# Antibody replacements against a bacterial methyltransferase DNA-binding domain

A tyrosine on a target helix sits in the middle of this site, touched by all three heavy-chain CDR loops of the starting antibody Fv. The target is a bacterial methylated-DNA-[protein]-cysteine S-methyltransferase DNA binding domain-containing protein. All structures and binding outcomes here come from prediction rather than measurement.

Target sequence: MNTFEKIYEVVKQIPRGYVATYGQVAELAGNRHWSRVVGYALHSNPQPGVIPCHRVVTKDGDVSRAFAFGGQIRQIELLKDEGVGFVDGHVDMEKYQWTKRIF

Starting Fv: VH: QVQLVQSGAEVKKPGSSVKVSCKASGGSLDIIPISWVRQAPGQGLEYLGYILIQVSETRYNQKFKGRVTITADKSTSTAYMELSSLRSEDTAVYYCARNGDDEPGVGPFAYWGQGTMVTVSS VL: DVVMTQSPLSLPVTLGQPASISCRSSQSLLNIYGNTYLYWFQQRPGQSPRRLIYKVSNRASGVPDRFSGSGSGTDFTLKISRVEAEDVGVYYCMQDLQGRYTFGQGTKLEIK

The two are predicted to dock like this:
């Protein structure tokens, strides 16, 4: 399984209503230093809407880089539709960051 | 500053293979994304694929799947593009290009190599 | 694959006059995050391509402000407000939907 496929398998596990960071996805995919590789994988997503790439955010909960052009921030809309909460324009990471746990 | 230096021109016979190199230097990326683009004489640009050098992760244009192989030497920051089963239609200038340091959608093809002429003739 | 169609393919222009190049995609380039990844490149005679515009309307470093990009959805335009002799060359649009780059066929700009 190539690096992008490993990343997509991790992203598929992020539950609806939660988010993961690029670094968290990288670590779970096999290497904590792959955060930029995660960015390339999400950009190349072969199944948009099926692989929930919108659930991946920065460590500070930032989902938007589009302020410069007045573009729509579809990622924020998708997360709000899933019940993810925002504080001051960022995901409330204390409440909505995915913690992979085994009971 | 970013530089991309490609290997020299090649003359090949039909049915053979060619391997073009692209050495990247400069910049501050921990991951070096290199794309390959070709241009037949008098024709437009055609994308072949890319590699993330440090992790050897590749993506290909489906049109070339099975004939193009992109590889890297991490120690020298060099990418290679190999095209097999050459035909006269593969005569082209082959360019490598590198992303800028920005996020993937902002950076593509920010820096270009000088090009490598590959001529396929009998 | 997304097909990019440019018009015109040949564009003779008088020095100092405006030029306009159209690029149409076979499907909307608006991605699920609200970004549109549409680029313009210039290739002067005998040279490697050079990026002019990224994300529809952003000029790359060192590109004169006489170049501007616009558009949305499937229809995009590159404009040169006053053509100079150094602008001779071929102009390409390119799209990046899901990292699957495709180029338009090119528009050759010539001074008449």

Numbering is sequential along each chain and follows no antibody scheme. Each candidate is built on, and compared with, the best design so far, called the template.

## Heavy-chain p.Leu52Ala

Heavy-chain Leu52 in CDR-H2 rests against target Phe4, Val37 and Tyr40. For p.Leu52Ala, the predicted binding verdict is strongly unfavorable, and leucine stays. The complex cannot be modelled with confidence, so the new contacts are unknown. Alanine's methyl group is probably too small to fill the space between these hydrophobic side chains.

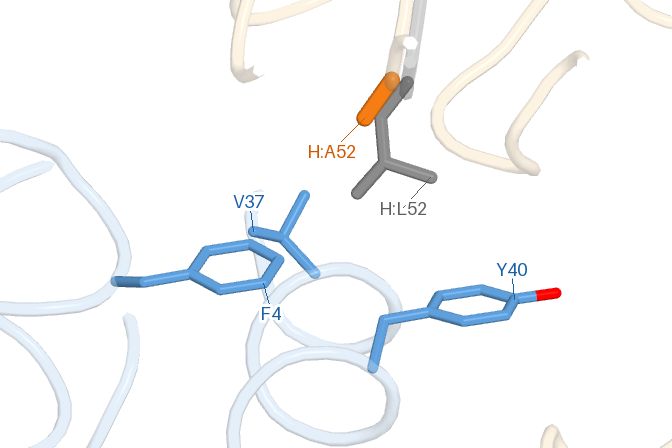
Heavy-chain p.Leu52Ala, with the old side chain in gray, the new one in orange, and target Phe4, Val37 and Tyr40 in blue. The close-ups each come from a single predicted structure, whose polar contacts are dashed; some don't hold up in repeat predictions, and the text doesn't count them.

## Light-chain p.Asn58Tyr

Light-chain Asn58 in CDR-L2 has no consistent partner on the target. The candidate bearing p.Asn58Tyr is predicted to stick about as well as the template, which is kept. The new ring reaches target Phe69, but this contact seems too peripheral to matter.

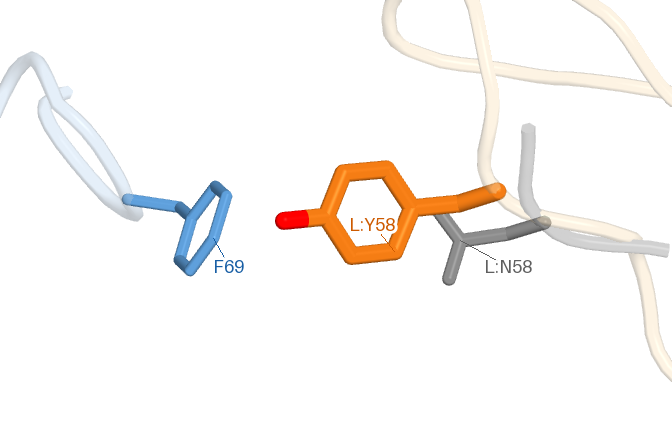
Light-chain p.Asn58Tyr beside target Phe69.

## Heavy-chain p.Val55Lys

Heavy-chain Val55 in CDR-H2 lies against target Trp34 and Val37. In the p.Val55Lys candidate, predicted recognition of the target is far poorer, so valine remains. No reliable binding arrangement emerges. A long, charged side chain is likely a poor match for a hydrophobic patch, where it would have to shed water for little return.

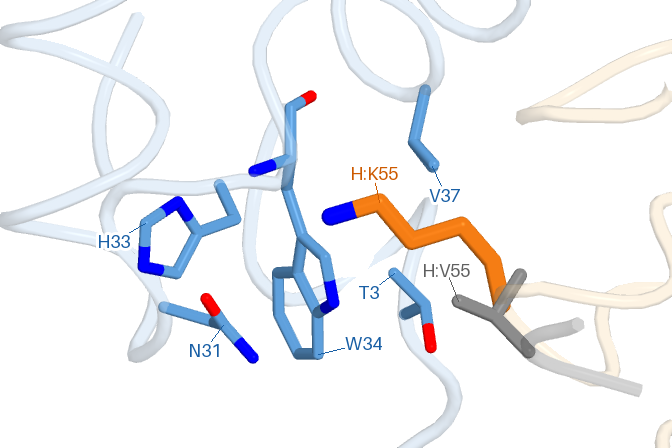
Heavy-chain p.Val55Lys laid onto the template's pose, with target Thr3, Asn31, His33, Trp34 and Val37.

## Light-chain p.Ile32Tyr

Light-chain Ile32 in CDR-L1 touches Pro48 in a target loop. The p.Ile32Tyr replacement is predicted to render the antibody more potent at binding, and this candidate becomes the template. Tyrosine keeps the proline contact and extends to target Gly49 and Leu78. Its broad ring probably helps by covering both the loop and a neighboring helix.

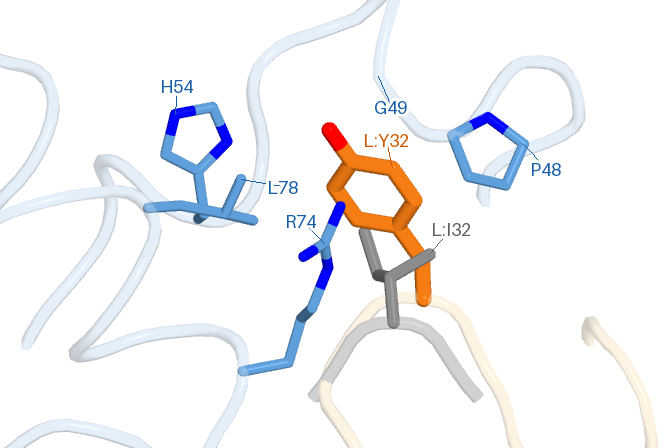
Light-chain p.Ile32Tyr among target Pro48, Gly49, His54, Arg74 and Leu78.

## Light-chain p.Asn35Met

Light-chain Asn35 in CDR-L1 sits against target Phe67. For p.Asn35Met, the computed binding verdict is neutral, and the template stands. Methionine meets target Gly71 instead, apparently trading one modest contact for another.

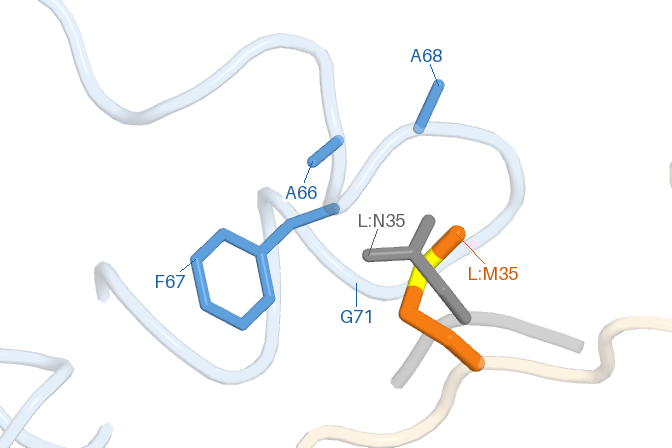
Light-chain p.Asn35Met near target Ala66, Phe67, Ala68 and Gly71.

## Heavy-chain p.Pro33Val

Heavy-chain Pro33 in CDR-H1 leans on target Tyr40, the central tyrosine. The candidate bearing p.Pro33Val is predicted to stick better than the template and takes its place.

Valine touches the same ring, and the differences appear around it. Heavy-chain Ile31 now reaches target Tyr40, heavy-chain Glu57 hydrogen-bonds to the backbone of target Phe4, and heavy-chain Asp102 settles against target Arg36. Heavy-chain Pro104 loses touch with target Gly39. Removing proline's backbone constraint may let the loops seat more closely while preserving a small hydrophobic side chain.

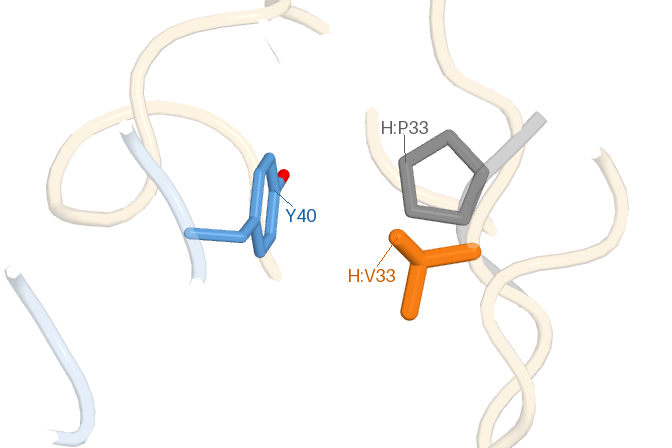
Heavy-chain p.Pro33Val beside target Tyr40.

## Heavy-chain p.Glu57Gln / light-chain p.Tyr37Phe

Heavy-chain Glu57 in CDR-H2 lies along target Asn2 and Phe4, hydrogen-bonding to Asn2 and to the backbone of Thr3 and Phe4. Light-chain Tyr37 in CDR-L1 touches target His43 and hydrogen-bonds to the backbone of target Ala66. In the p.Glu57Gln/p.Tyr37Phe candidate, predicted recognition is better, and both replacements enter the template.

Glutamine retains the packing and backbone bonds, though not the bond to target Asn2. Phenylalanine stays against target His43 and gives up the hydroxyl's bond. Shedding a charge or a hydroxyl could make these side chains cheaper to bury, but the contacts do not explain the gain, and neither replacement can be credited alone.

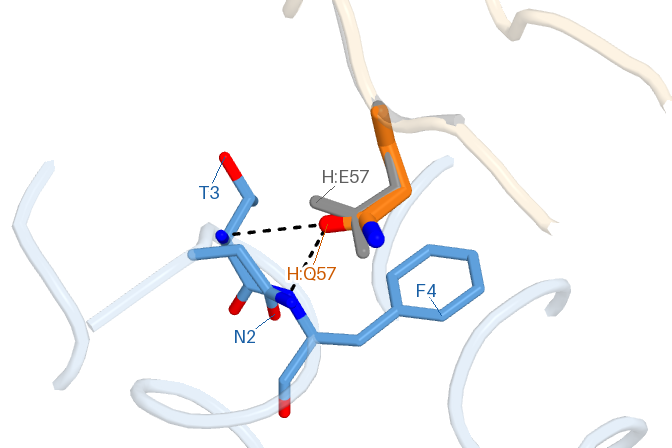
Heavy-chain p.Glu57Gln with target Asn2, Thr3 and Phe4.

## Heavy-chain p.Asp102Gly

Heavy-chain Asp102 in CDR-H3 lies against target Arg36 and forms a salt bridge with it. In the prediction, p.Asp102Gly renders the antibody neither more nor less potent at binding, so the template is unchanged. Glycine only grazes target Arg36 and Tyr40. The bridge appears dispensable, perhaps because heavy-chain Asp30 also pairs with this arginine in the template.

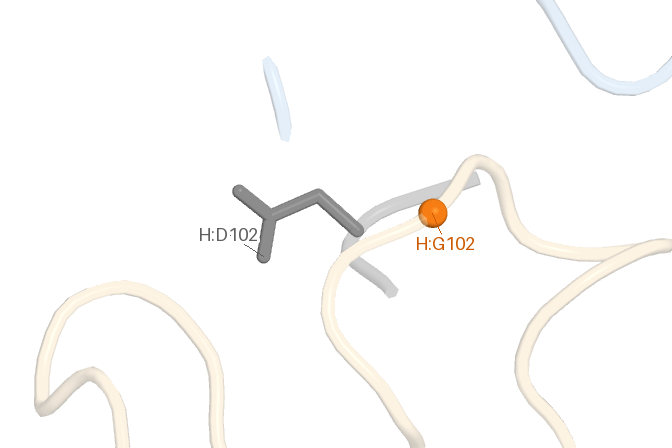
Heavy-chain p.Asp102Gly, with the template laid onto the new pose and no target residue near enough to draw.

## Heavy-chain p.Asp102Thr

Threonine replaces the same heavy-chain aspartate, again removing its charge pairing with target Arg36. The predicted binding verdict on p.Asp102Thr is neutral, and aspartate stays. Threonine touches the arginine and hydrogen-bonds to it. Since glycine fares similarly, this position probably needs neither the charge nor the bond.

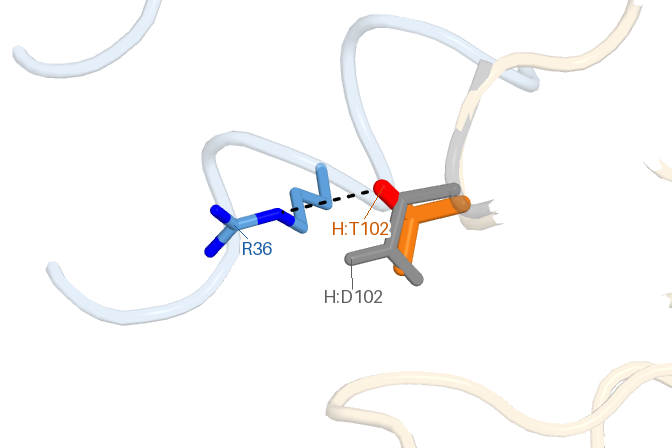
Heavy-chain p.Asp102Thr beside target Arg36.

## Light-chain p.Phe37Tyr/p.Asp96Tyr

Light-chain Phe37 in CDR-L1 and Asp96 in CDR-L3 both touch target His43, and the aspartate also hydrogen-bonds to it. The candidate bearing p.Phe37Tyr/p.Asp96Tyr is predicted to stick worse than the template and is set aside.

Both tyrosines contact the histidine, but the hydrogen bond is gone. Heavy-chain Asp102 and Pro104 lose their packing against target Arg36 and Tyr40, respectively, while heavy-chain Tyr50 meets that tyrosine. Heavy-chain Arg59 exchanges its bond to the target Ser44 side chain for bonds to that residue's backbone and to target Tyr8. The lost histidine bond and added bulk are plausible causes, although the restored hydroxyl at light-chain position 37 may contribute.

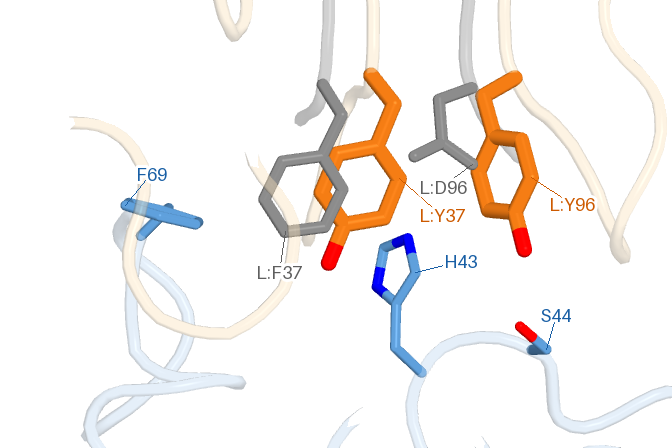
Light-chain p.Phe37Tyr/p.Asp96Tyr with target His43, Ser44 and Phe69.

## Light-chain p.Tyr33Val

Light-chain Tyr33 in CDR-L1 rests on target His54. In the p.Tyr33Val candidate, predicted recognition is intact but no better, so tyrosine remains. Valine touches target His54 and Gln75, and its backbone hydrogen-bonds to the glutamine's backbone. Light-chain Tyr32 also reaches the histidine. These additions may make up for the missing ring.

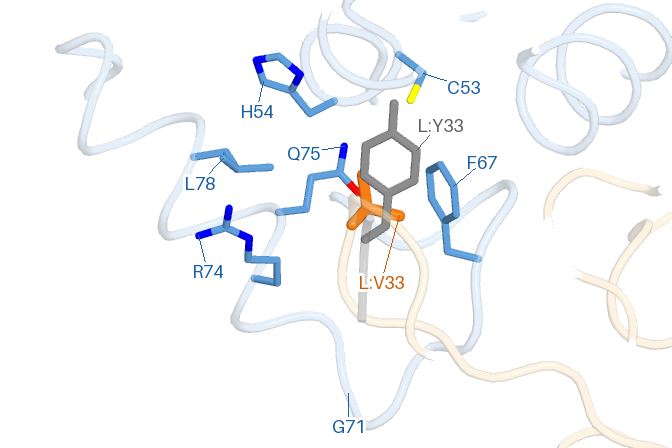
Light-chain p.Tyr33Val among target residues including Cys53, His54, Gln75 and Leu78.

## Light-chain p.Tyr32Leu

Light-chain Tyr32 spans target Pro48, Gly49 and Leu78. The p.Tyr32Leu replacement is predicted to render the antibody less potent at binding, and it is not carried forward. Leucine leaves the loop and merely brushes target Cys53, Arg74 and Leu78. Both leucine and isoleucine trail tyrosine here, which suggests that the ring's reach and flat face matter more than hydrophobicity alone.

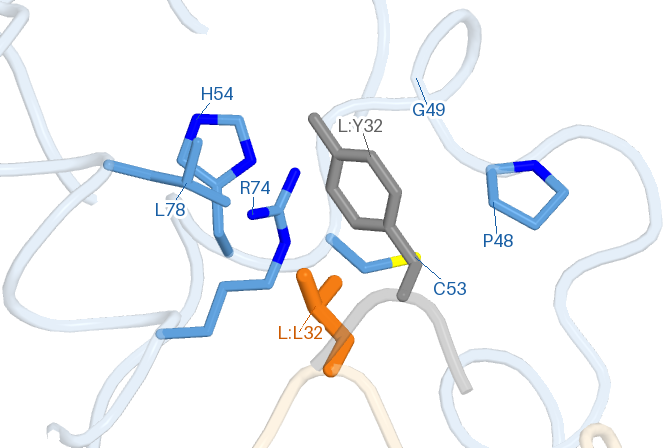
Light-chain p.Tyr32Leu with target Pro48, Gly49, Cys53, His54, Arg74 and Leu78.

## Heavy-chain p.Leu52Ile

In the current template, heavy-chain Leu52 contacts target Val37 and Tyr40. For p.Leu52Ile, the modelled binding verdict is neutral, and leucine is kept. Isoleucine holds those contacts and adds target Phe4. Elsewhere, heavy-chain Pro104 reaches target Ala68, and light-chain Asn35 lies against target Phe69 and Gly71. Taken with the alanine result, this implies that hydrophobic volume matters more than where the side chain branches.

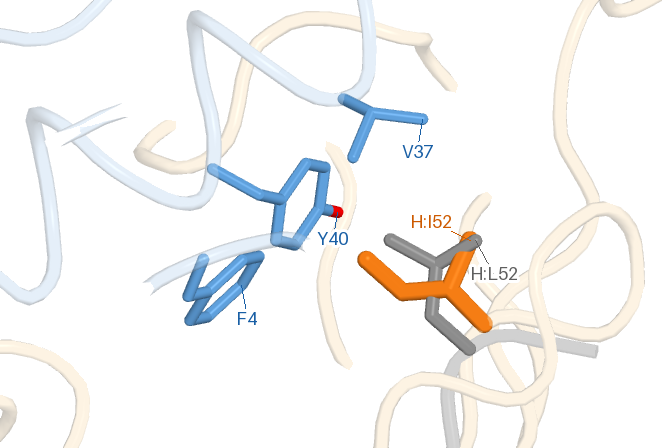
Heavy-chain p.Leu52Ile facing target Phe4, Val37 and Tyr40.

## Light-chain p.Lys55Trp

Light-chain Lys55 in CDR-L2 lies against target Phe69. The candidate bearing p.Lys55Trp is expected to stick about as well as the template, which stands. Tryptophan contacts target Ala66 instead, so its larger surface seems to move the contact without improving it.

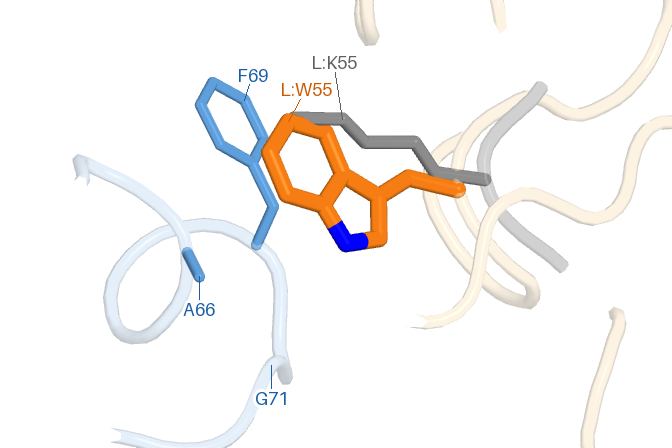
Light-chain p.Lys55Trp near target Ala66, Phe69 and Gly71.

## Light-chain p.Asp96Lys

Light-chain Asp96, which touches and hydrogen-bonds to target His43, is now replaced on its own. In the p.Asp96Lys candidate, predicted recognition is far poorer, and aspartate remains.

Lysine is still modelled touching and bonding to the histidine, so these local contacts do not explain the drop. The heavy-chain contacts, however, shift just as they do with light-chain p.Phe37Tyr/p.Asp96Tyr. A larger residue here may disturb how the Fv sits, and a positive charge may suit the histidine less well than a carboxylate does.

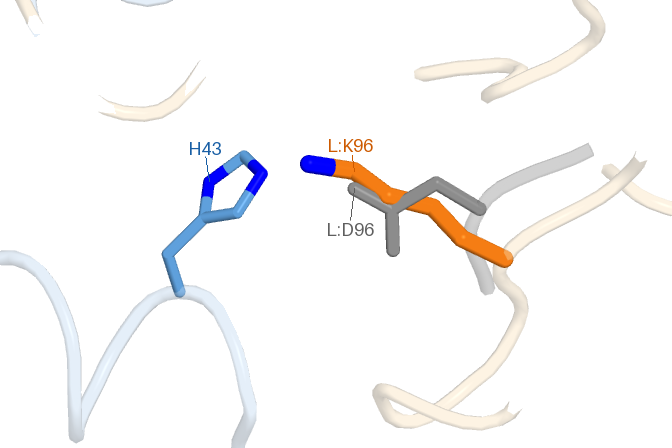
Light-chain p.Asp96Lys beside target His43.

## Heavy-chain p.Ile31Val

Heavy-chain Ile31 in CDR-H1 covers target Arg36, Val37 and Tyr40. The p.Ile31Val replacement leaves predicted binding potency about the same, and the template keeps isoleucine. Valine reaches the same residues, so the extra carbon probably adds little.

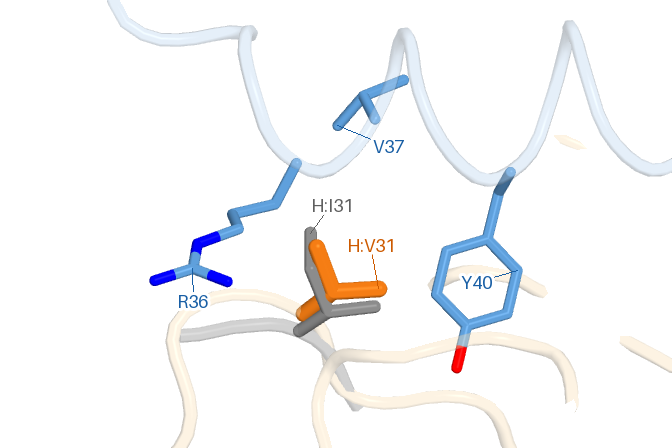
Heavy-chain p.Ile31Val with target Arg36, Val37 and Tyr40.

## Heavy-chain p.Gln57Val

Heavy-chain Gln57 touches target Asn2 and Phe4 and hydrogen-bonds to the backbone of target Thr3 and Phe4. For p.Gln57Val, the predicted binding verdict is neutral, and glutamine stays. Valine nestles against target Asn2, Thr3 and Phe4 without those bonds, while heavy-chain Arg59 loses contact with the phenylalanine. The bonds may offer little net benefit once competition from water is considered.

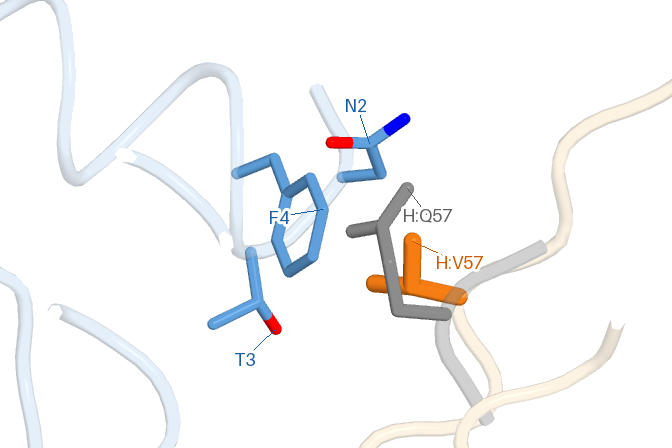
Heavy-chain p.Gln57Val alongside target Asn2, Thr3 and Phe4.

## Heavy-chain p.Pro33Val/p.Glu57Gln with light-chain p.Ile32Tyr/p.Tyr37Phe

The best design in the series carries these four replacements. It is predicted to bind far better than the starting Fv, and its interface is modelled with confidence.

Final Fv: VH: QVQLVQSGAEVKKPGSSVKVSCKASGGSLDIIVISWVRQAPGQGLEYLGYILIQVSQTRYNQKFKGRVTITADKSTSTAYMELSSLRSEDTAVYYCARNGDDEPGVGPFAYWGQGTMVTVSS VL: DVVMTQSPLSLPVTLGQPASISCRSSQSLLNYYGNTFLYWFQQRPGQSPRRLIYKVSNRASGVPDRFSGSGSGTDFTLKISRVEAEDVGVYYCMQDLQGRYTFGQGTKLEIK

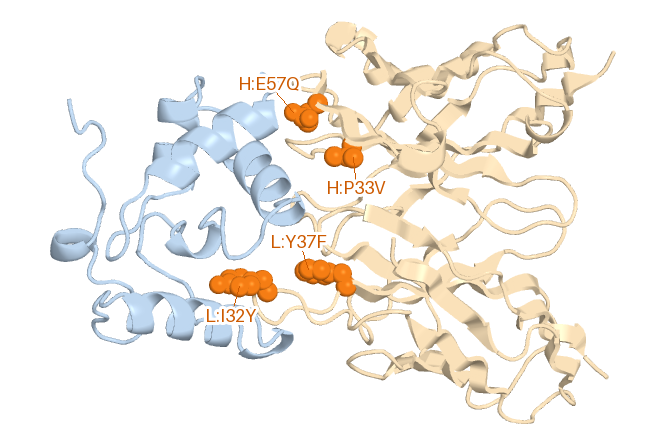
The whole final complex, with the target in pale blue, the antibody in pale orange and the side chains that differ from the start as orange spheres.

## What this target wants from a binder

The predictions favor hydrophobic cover over target Phe4, Trp34, Val37 and Tyr40. On the heavy chain, that means leucine or isoleucine at 52, valine at 55, isoleucine or valine at 31, and valine in preference to proline at 33.

On the light chain, they favor tyrosine at 32, spanning target Pro48, Gly49 and Leu78, and a short, acidic aspartate at 96, bonded to target His43. Light-chain Phe37 and heavy-chain Gln57 are favored as a pair, although valine serves about as well as the glutamine. Heavy-chain position 102 and light-chain positions 33, 35, 55 and 58 tolerate the replacements tried, and new contacts there bring no predicted gain.

The predictions argue against shrinking heavy-chain 52 to alanine, putting lysine at heavy-chain 55, using a branched aliphatic residue at light-chain 32, and placing a positive charge, or probably a bulky ring, at light-chain 96.